The starting design was an 87-residue minibinder against a DUF4238 domain-containing protein from Veillonella. Its fourth strand paired with a target strand, its second helix lay against a largely hydrophobic helical surface, and its third helix covered the neighbouring strands.

Target: MTKTKRQHYVPQFLLRFFSDLSNVKSKSIISMYILEQDIIKEKIPIMSVCYCENIYGDDDVVEKIFSKMESEWARVLNQINTSNRHIIKIKDKSNIASFIAFQYLRTKKREVFLERMTDEWIKFIDPKDAALFQNKLENNSSISINLLLIQFRAFRQYLSDLDYVILDNKSNIEFIISDNPVIFINIFSPNNFGVHSIGNVFWIPISPRKLLLLYDRKAINLTASGFEISSDEIIKAINSYQYIVMDKLLFNIHNDLNNYISYKDAIKSRGIYESKRSVQTFQTENDGLLVFLFPDFLKNYIDLNFIRLDSLLAQIPYSCRYNISRYKNLEQLYLYRKMFSDVLEWETFKKCILEYWALRR

Starting design: MTVEEVRDFWRRIGRPPVFVELLEEEEDGTQTFHVITEKGDHYLFIVVPSLERAFEKLLDAYNGNEVAIILLAVDQDDLDELARAAR

The predicted pose of the binder on its target:
């Protein structure tokens, strides 16, 4: 007997925290905004959204492993959502890092990007070689899972050195969550960064009133007094990021989208965000190939004003805040010398980075 | 490719570099360079021996949120044609 193959890329347990029936798992319903139709639908069964059939292929072993992982994530997040804690217990950090890494990597929007990327490549492949590539592409879910697992381990490692906090939403506006719910930005070098960069911030809303935030504490000063956010405008700004990165669906929206987001800013920022993602390919007659990849960086983001660069790194002029690893590498640091014509700017950059690395000890 | 060949290629595609460093060379000849342009933008520049490797490296860069340029070139004529096309 074939078992159900609905595999949710946003897990049902997470969406359930945003439903009206928090303790009734079997019939949880949720409200949602549908981007394409610009409408809000109420009372939608959670089991019917954010899934694909056979995301993880046909392998029962892989599905069972992921199911066990999700059970642990559900347990940990439920404990957080039913407590008043703001600081994550050390024993729970590994599970939370795993959750964030996996959720960031498996969204449907990233799979659609991969499909577009492969479609661009097929256009110039020799028909003989195209059959071989097509076979690999038709096994894309299996290839995608292997790459997901490899990247998951590396990504989780880079999250483990961040600080983890829970922020309480004390405003009149609830958090919303999208079908691409993990937000990743950088406060130090916002236009060029990776998972290991100084100044990284990740967050995900885990209920209408709680935000899970991971951040580079040595580079970032959180000015949210008592780990609380009372400003409606700040909550709307946070919610706007869910609109900016969404694929098709936003959840926990009732009546009017404008009640939850900074609408004009969100639309403008989404337009900029969508326009910067591209793969460009050039080919020669002799099978030479050049590919440009410009992945999704959240640029021109909405200022949240409670996430501030620490005073140490703020000494570095904005134009000199180059992407550099949280992990000490003197050789890389001194290579930046050539980027500076002003000796005082170089000495400031060098001093601040060396002091940052010393603090991370 | 050598660091000087990379510098020349990047100038020819209209992205003059201030910094080029070979980060890794793999057993199959795949080379990964770190390139910083005069505008201060960071790139991974990955020179690959095959389309299969190009695809794998593209996926790796995308999943890591890296800005990347990936090159598969058969000879100097390919490099010249690609540089003109990309400029």
């Amino acid at each position: 007997m074939t078992k159900t193959k609905r595999q949710h890329y946003v897990p049902q347990f997470l969406l359930r925290f945003f439903s009206d029936l928090s303790n009734v798992k079997s019939k949880s319903i949720i409200s949602m905004y549908i981007l394409e139709q610009d409408i809000i639908k109420e009372k939608i069964p959670i089991m019917s959204v954010c899934y694909c059939e056979n995301i993880y292929g046909d392998d029962d072993v892989v599905e069972k492993i992921f199911s066990k992982m999700e059970s642990e994530w559900a347990r940990v997040l439920n404990q957080i959502n039913t407590s008043n804690r703001h600081i994550i217990k050390i024993k729970d950090k590994s599970n939370i890092a795993s959750f964030i890494a996996f959720q960031y990597l498996r969204t449907k929007k990233r799979e659609v990007f991969l499909e577009r990327m492969t479609d661009e490549w097929i256009k110039f492949i020799d028909p003989k070689d195209a059959a071989l590539f097509q076979n690999k592409l038709e096994n894309n879910s299996s290839i995608s899972i292997n790459l997901l697992l490899i990247q998951f381990r590396a990504f989780r490692q880079y999250l483990s050195d961040l600080d983890y906090v829970i922020l309480d939403n004390k405003s009149n506006i609830e958090f919303i969550i999208s079908d691409n719910p993990v937000i990743f930005i950088n406060i130090f070098s916002p236009n060029n960064f990776g998972v290991h960069s100084i100044g990284n911030v990740f967050w995900i809303p885990i209920s209408p009133r709680k935000l899970l935030l991971l951040y580079d504490r040595k580079a970032i000063n959180l000015t949210a007094s008592g780990f609380e956010i009372s400003s409606d405008e700040i909550i709307k700004a946070i919610n706007s990021y869910q609109y900016i990165v969404m694929d098709k669906l936003l959840f926990n929206i009732h009546n009017d989208l404008n009640n939850y987001i900074s609408y004009k800013d969100a639309i403008k920022s989404r337009g900029i965000y969508e326009s910067k993602r591209s793969v460009q390919t050039f080919q020669t007659e002799n099978d030479g190939l050049l590919v440009f990849l410009f992945p999704d960086f959240l640029k021109n983001y909405i200022d949240l004003n409670f996430i501030r660069l620490d005073s140490l790194l703020a000494q570095i002029p904005y134009s000199c805040r180059y992407n550099i690893s949280r992990y000490k590498n003197l050789e890389q640091l001194y290579l930046y010398r050539k980027m500076f014509s002003d000796v005082l700017e170089w000495e400031t950059f060098k001093k601040c980075i060396l002091e940052y690395w010393a603090l991370r000890r | 490719m050598t660091v000087e060949e990379v510098r020349d290629f990047w100038r020819r595609i209209g992205r003059p570099p201030v910094f080029v460093e070979l980060l890794e060379e793999e057993e199959d000849g795949t080379q990964t360079f770190h390139v910083i342009t005069e505008k201060g933008d960071h790139y991974l520049f990955i020179v690959v021996p095959s389309l299969e490797r190009a695809f794998e490296k593209l996926l790796d860069a995308y999943n890591g949120n890296e800005v990347a340029i990936i090159l598969l070139a058969v000879d100097q004529d390919d490099l010249d044609e690609l540089a003109r096309a990309a400029r």

All structures were computed, and each effect came from comparing predicted interfaces, with nothing measured.

The first trial was H42Y+A86V. The binder's His42 touched target Asn192, Asn323 and Tyr336, and its Ala86 rested on target Phe282 and Phe292. This variant was predicted to bind more strongly than the starting design and became the baseline. Of those partners Tyr42 retained only Asn192, including a backbone hydrogen bond, while Val86 met both phenylalanines. Valine may have filled that aromatic patch more fully, though neither substitution was tested alone.

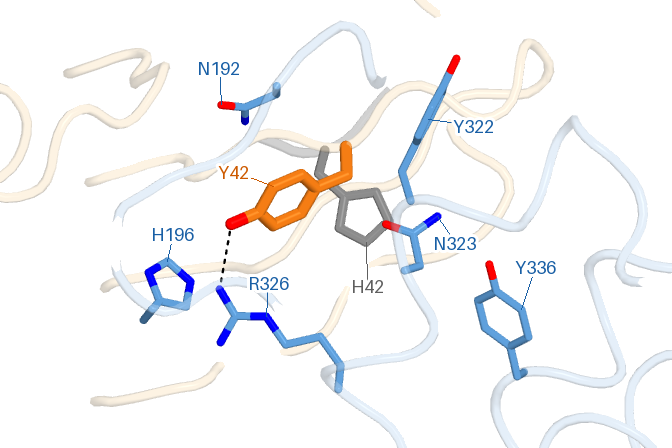
H42Y near target Asn192, Asn323 and Tyr336, with the old side chain gray, the new one orange and target residues blue. The close-ups each come from a single predicted structure, whose polar contacts are dashed; the description keeps to bonds found in a majority of the models.

Next came E52L+D78A. Binder Glu52 had no lasting target contact, whereas Asp78, in the third helix, hydrogen-bonded to target Thr284 and touched Gly288. The pair was judged likely to be detrimental to binding and was dropped. Leu52 made no steady contact either, and Ala78 only grazed the target, so the lost hydrogen bond was a plausible cause.

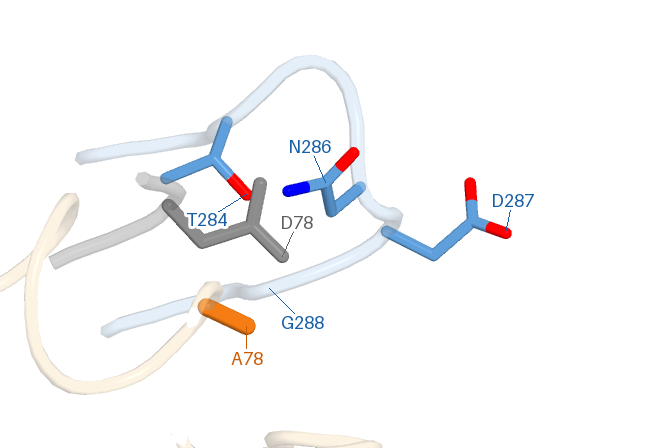
D78A beside target Thr284, Asn286 and Gly288.

D41F+L58Y changed binder Asp41, hydrogen-bonded to target Asn191, and second-helix Leu58, which lay against target Met117 and Leu293. The modelled interface bound worse, and the baseline stood. Phe41 touched Asn191 without the hydrogen bond. Tyr58 added contact with target Trp121 and bonded to the Thr118 backbone, but perhaps its ring fitted less comfortably than leucine.

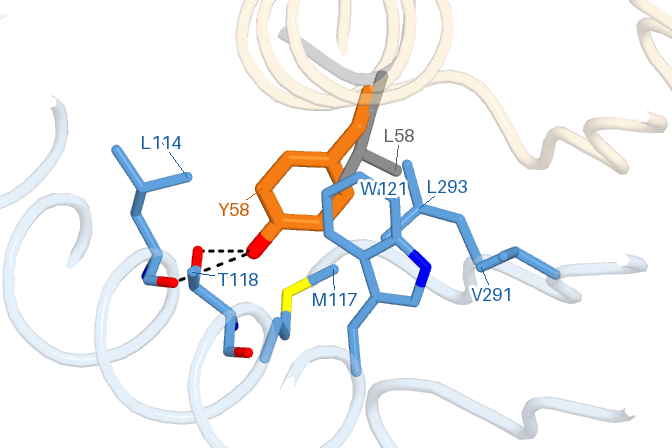
L58Y among target Met117, Thr118, Trp121 and Leu293.

L58I+L59N altered the same leucine and its neighbour Leu59, which touched target Leu147. It weakened predicted binding and was discarded. Ile58 kept Met117 but exchanged target Leu293 for Trp121 and Val291, while Asn59 scarcely reached Leu147. Either the shifted packing or a polar amide facing a hydrophobic residue could have been responsible.

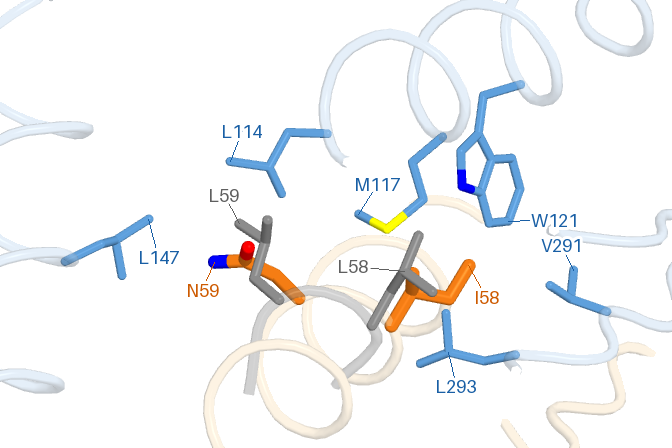
L58I+L59N with target Met117, Trp121, Leu147, Val291 and Leu293.

In L59F+A68M, binder Leu59 was replaced again, along with fourth-strand Ala68, whose backbone paired with target Leu293. The variant was a weaker predicted binder than the baseline and was not kept. Phe59 reached target Leu114 and Met117 as well as Leu147, and Met68 added side-chain contact to the strand pairing. These gains did not explain the result, although crowding was possible.

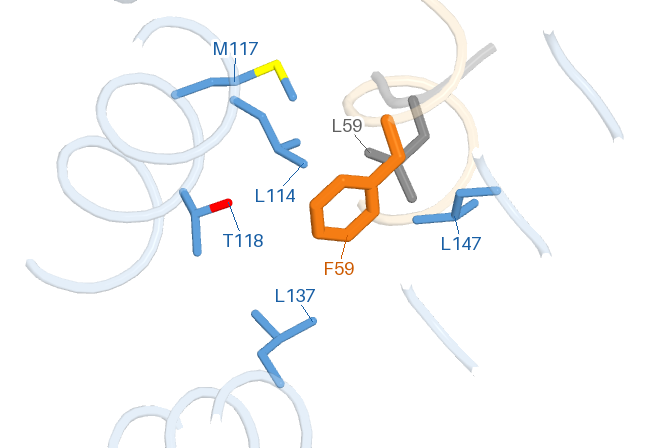
L59F facing target Leu114, Met117 and Leu147.

D41N+E52K revisited binder Asp41, the partner of target Asn191, and Glu52, which lacked a partner. The substitutions were predicted to be roughly neutral for binding, so the baseline stayed. Asn41 preserved the hydrogen bond and Lys52 had no steady contact, suggesting that neither position needed a negative charge.

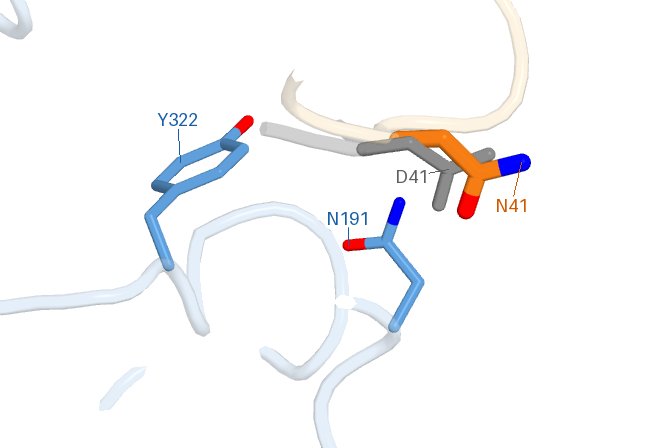
D41N near target Asn191 and Tyr322.

Y62F+G64R lay at the end of the second helix. Binder Tyr62 sat among target Phe113, Leu114, Met117 and Gln151 and hydrogen-bonded to the Arg110 backbone, while Gly64 only brushed target Gly194 and Val195. The computed interface bound better, making this the new baseline. Phe62 kept those neighbours and nestled against Arg110, and Arg64 formed a backbone-to-backbone hydrogen bond with Val195. The mostly nonpolar pocket may have preferred a ring without a hydroxyl, or the new backbone bond may have helped.

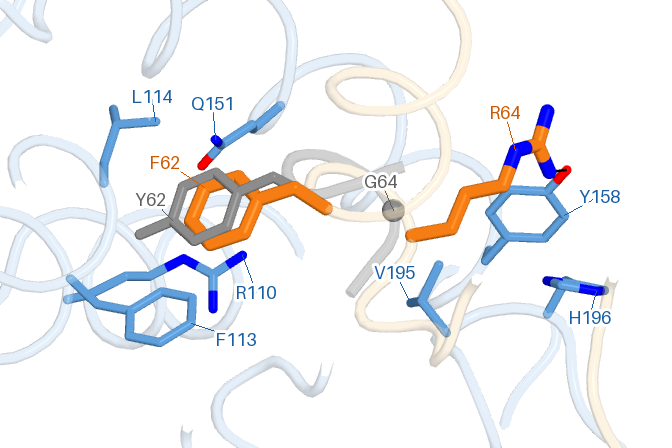
Y62F+G64R with target Arg110, Phe113, Leu114, Gln151 and Val195.

L22V+L23I+A68Y combined two first-strand positions that had no stable target contact with binder Ala68, paired to target Leu293. It reduced predicted binding and was set aside. Val22 and Ile23 gained no partners and Tyr68 kept the pairing, but binder Arg64 lost its bond to Val195 and Glu66 its contact with target His196. A bulky ring at 68 might have displaced that nearby stretch.

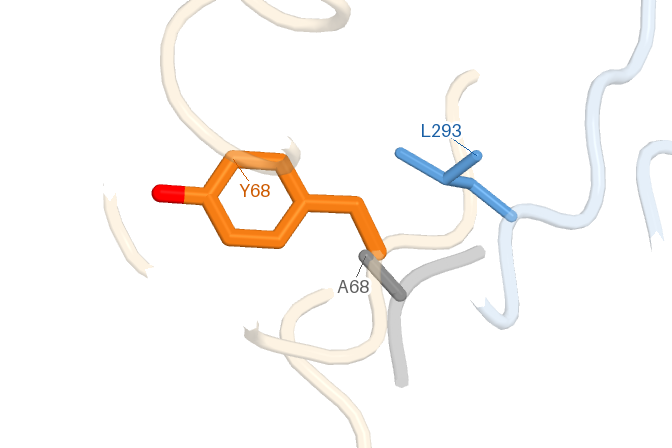
A68Y beside target Leu293.

R12K+E56Q+A85K followed. Binder Arg12 and Glu56 did not steadily engage the target, and third-helix Ala85 lightly touched target Phe282. The variant was predicted to be a stronger binder, and all three substitutions entered the baseline. Only Lys85 found a partner, hydrogen-bonding to the backbone of target Gln283. Its reach offered a likely explanation, though binder Glu81 lost a bond to the target Glu285 backbone and the other substitutions could have contributed.

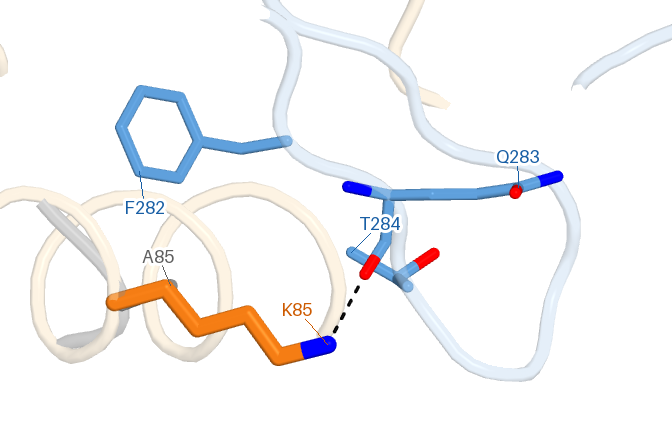
A85K alongside target Phe282, Gln283 and Thr284.

P49N+N65E changed two binder loops. Pro49 had no persistent target contact, while Asn65 hydrogen-bonded to target Tyr104 and Arg110 and touched Phe155. The pair was predicted to be severely detrimental to binding and was dropped. Glu65 kept Tyr104 and Phe155 and formed a salt bridge with Arg110, and Asn49 remained unengaged, so the contacts did not account for the fall. Removing proline may have loosened the turn into the second helix.

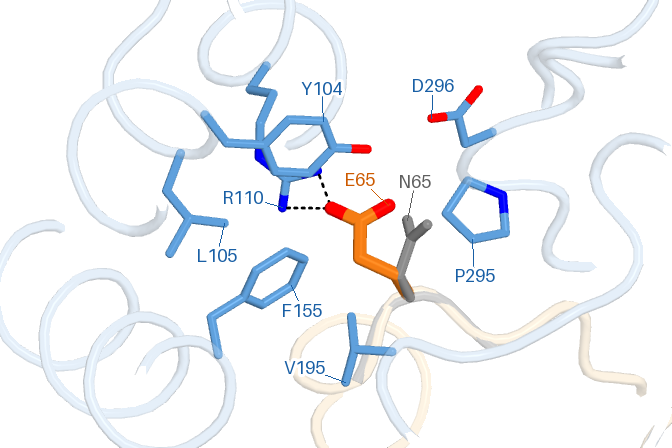
N65E near target Tyr104, Arg110 and Phe155.

V3P+N65E made the same change to Asn65 and replaced first-helix Val3, which had no target partner. The predicted interface bound worse, leaving the baseline in place. Pro3 made no steady contact, and Glu65 held Tyr104 and Phe155 but this time missed Arg110. Two losses with glutamate suggested that it suited this site poorly, though proline could also have disturbed the helix.

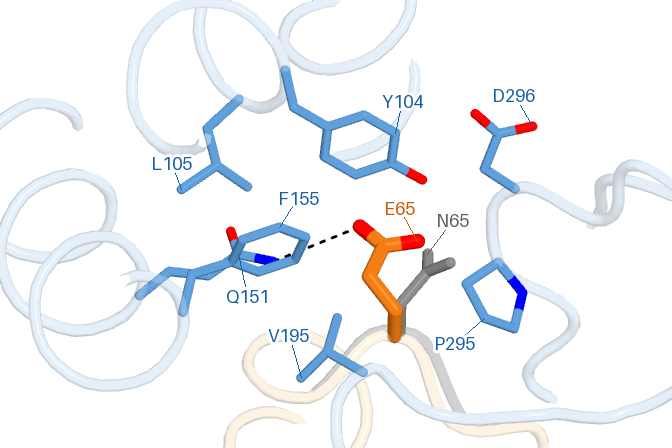
N65E with target Tyr104, Phe155 and Asp296.

L51R+F62M replaced second-helix Leu51, resting on target Trp121 and Phe124, and Phe62 in its pocket. It left predicted binding about unchanged and was not adopted. Arg51 gave up Trp121 but hydrogen-bonded to target Gln283 and the Phe124 backbone. Met62 traded Arg110, Phe113 and Leu114 for Trp121 and Leu147, and binder Asn63 lost its bond to target Gln151. Gains and losses may have cancelled.

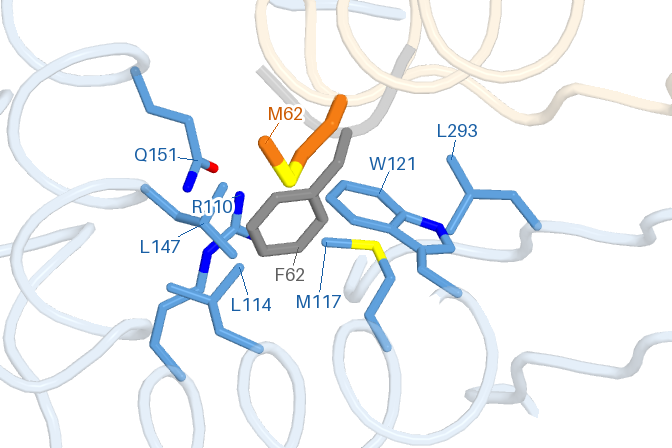
F62M among target Leu114, Met117, Trp121, Leu147 and Gln151.

Y42H+N65D restored histidine where binder Tyr42 touched target Asn192 and Tyr322, and again replaced Asn65, the partner of Tyr104 and Arg110. The variant was a weaker predicted binder and was discarded. His42 made only glancing contact, while Asp65 kept Tyr104 and Phe155 and formed a salt bridge with Arg110. Lost tyrosine packing, an acid near target Asp296, or both could have been the cause.

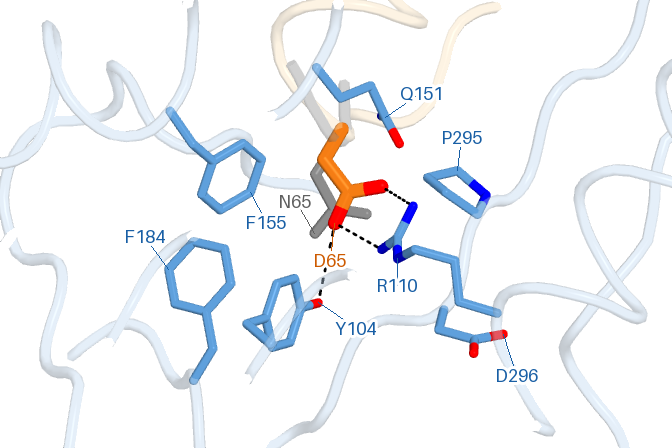
N65D near target Tyr104, Arg110, Phe155 and Asp296.

The best design carried R12K+H42Y+E56Q+Y62F+G64R+A85K+A86V. Its interface was confidently modelled, and it was predicted to bind far better than the starting design.

Final design: MTVEEVRDFWRKIGRPPVFVELLEEEEDGTQTFHVITEKGDYYLFIVVPSLERAFQKLLDAFNRNEVAIILLAVDQDDLDELARKVR

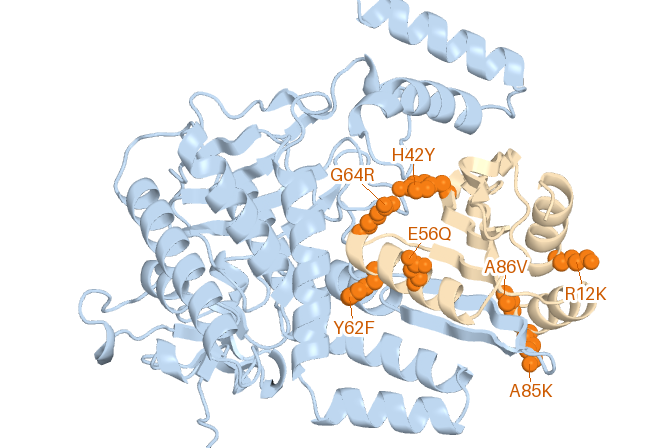
The final complex, with the target pale blue, the binder pale orange and side chains that differ from the start as orange spheres.

Overall, the predictions favored a binder whose Ala68, Ile70 and Leu72 paired through their backbones with target Leu293, Val291 and Leu289. Hydrophobic side chains flanked that strand: Phe55, Leu58, Leu59 and Phe62 faced the target surface around Met117, Trp121 and Leu147, while Leu82 and Val86 covered target Phe282, Leu290 and Phe292. At the edges, the favored design had an aromatic residue at 42, Arg64, a neutral amide at 65, and side chains able to hydrogen-bond at 41, 78 and 85.

The predictions disfavored variants with larger residues at binder positions 58, 59 or 68, isoleucine at 58 together with asparagine at 59, an acid at 65, or loss of Asp78 or Pro49. Every substitution was tested in combination, so these preferences remained inferences, and extra contacts or a salt bridge did not ensure better predicted binding.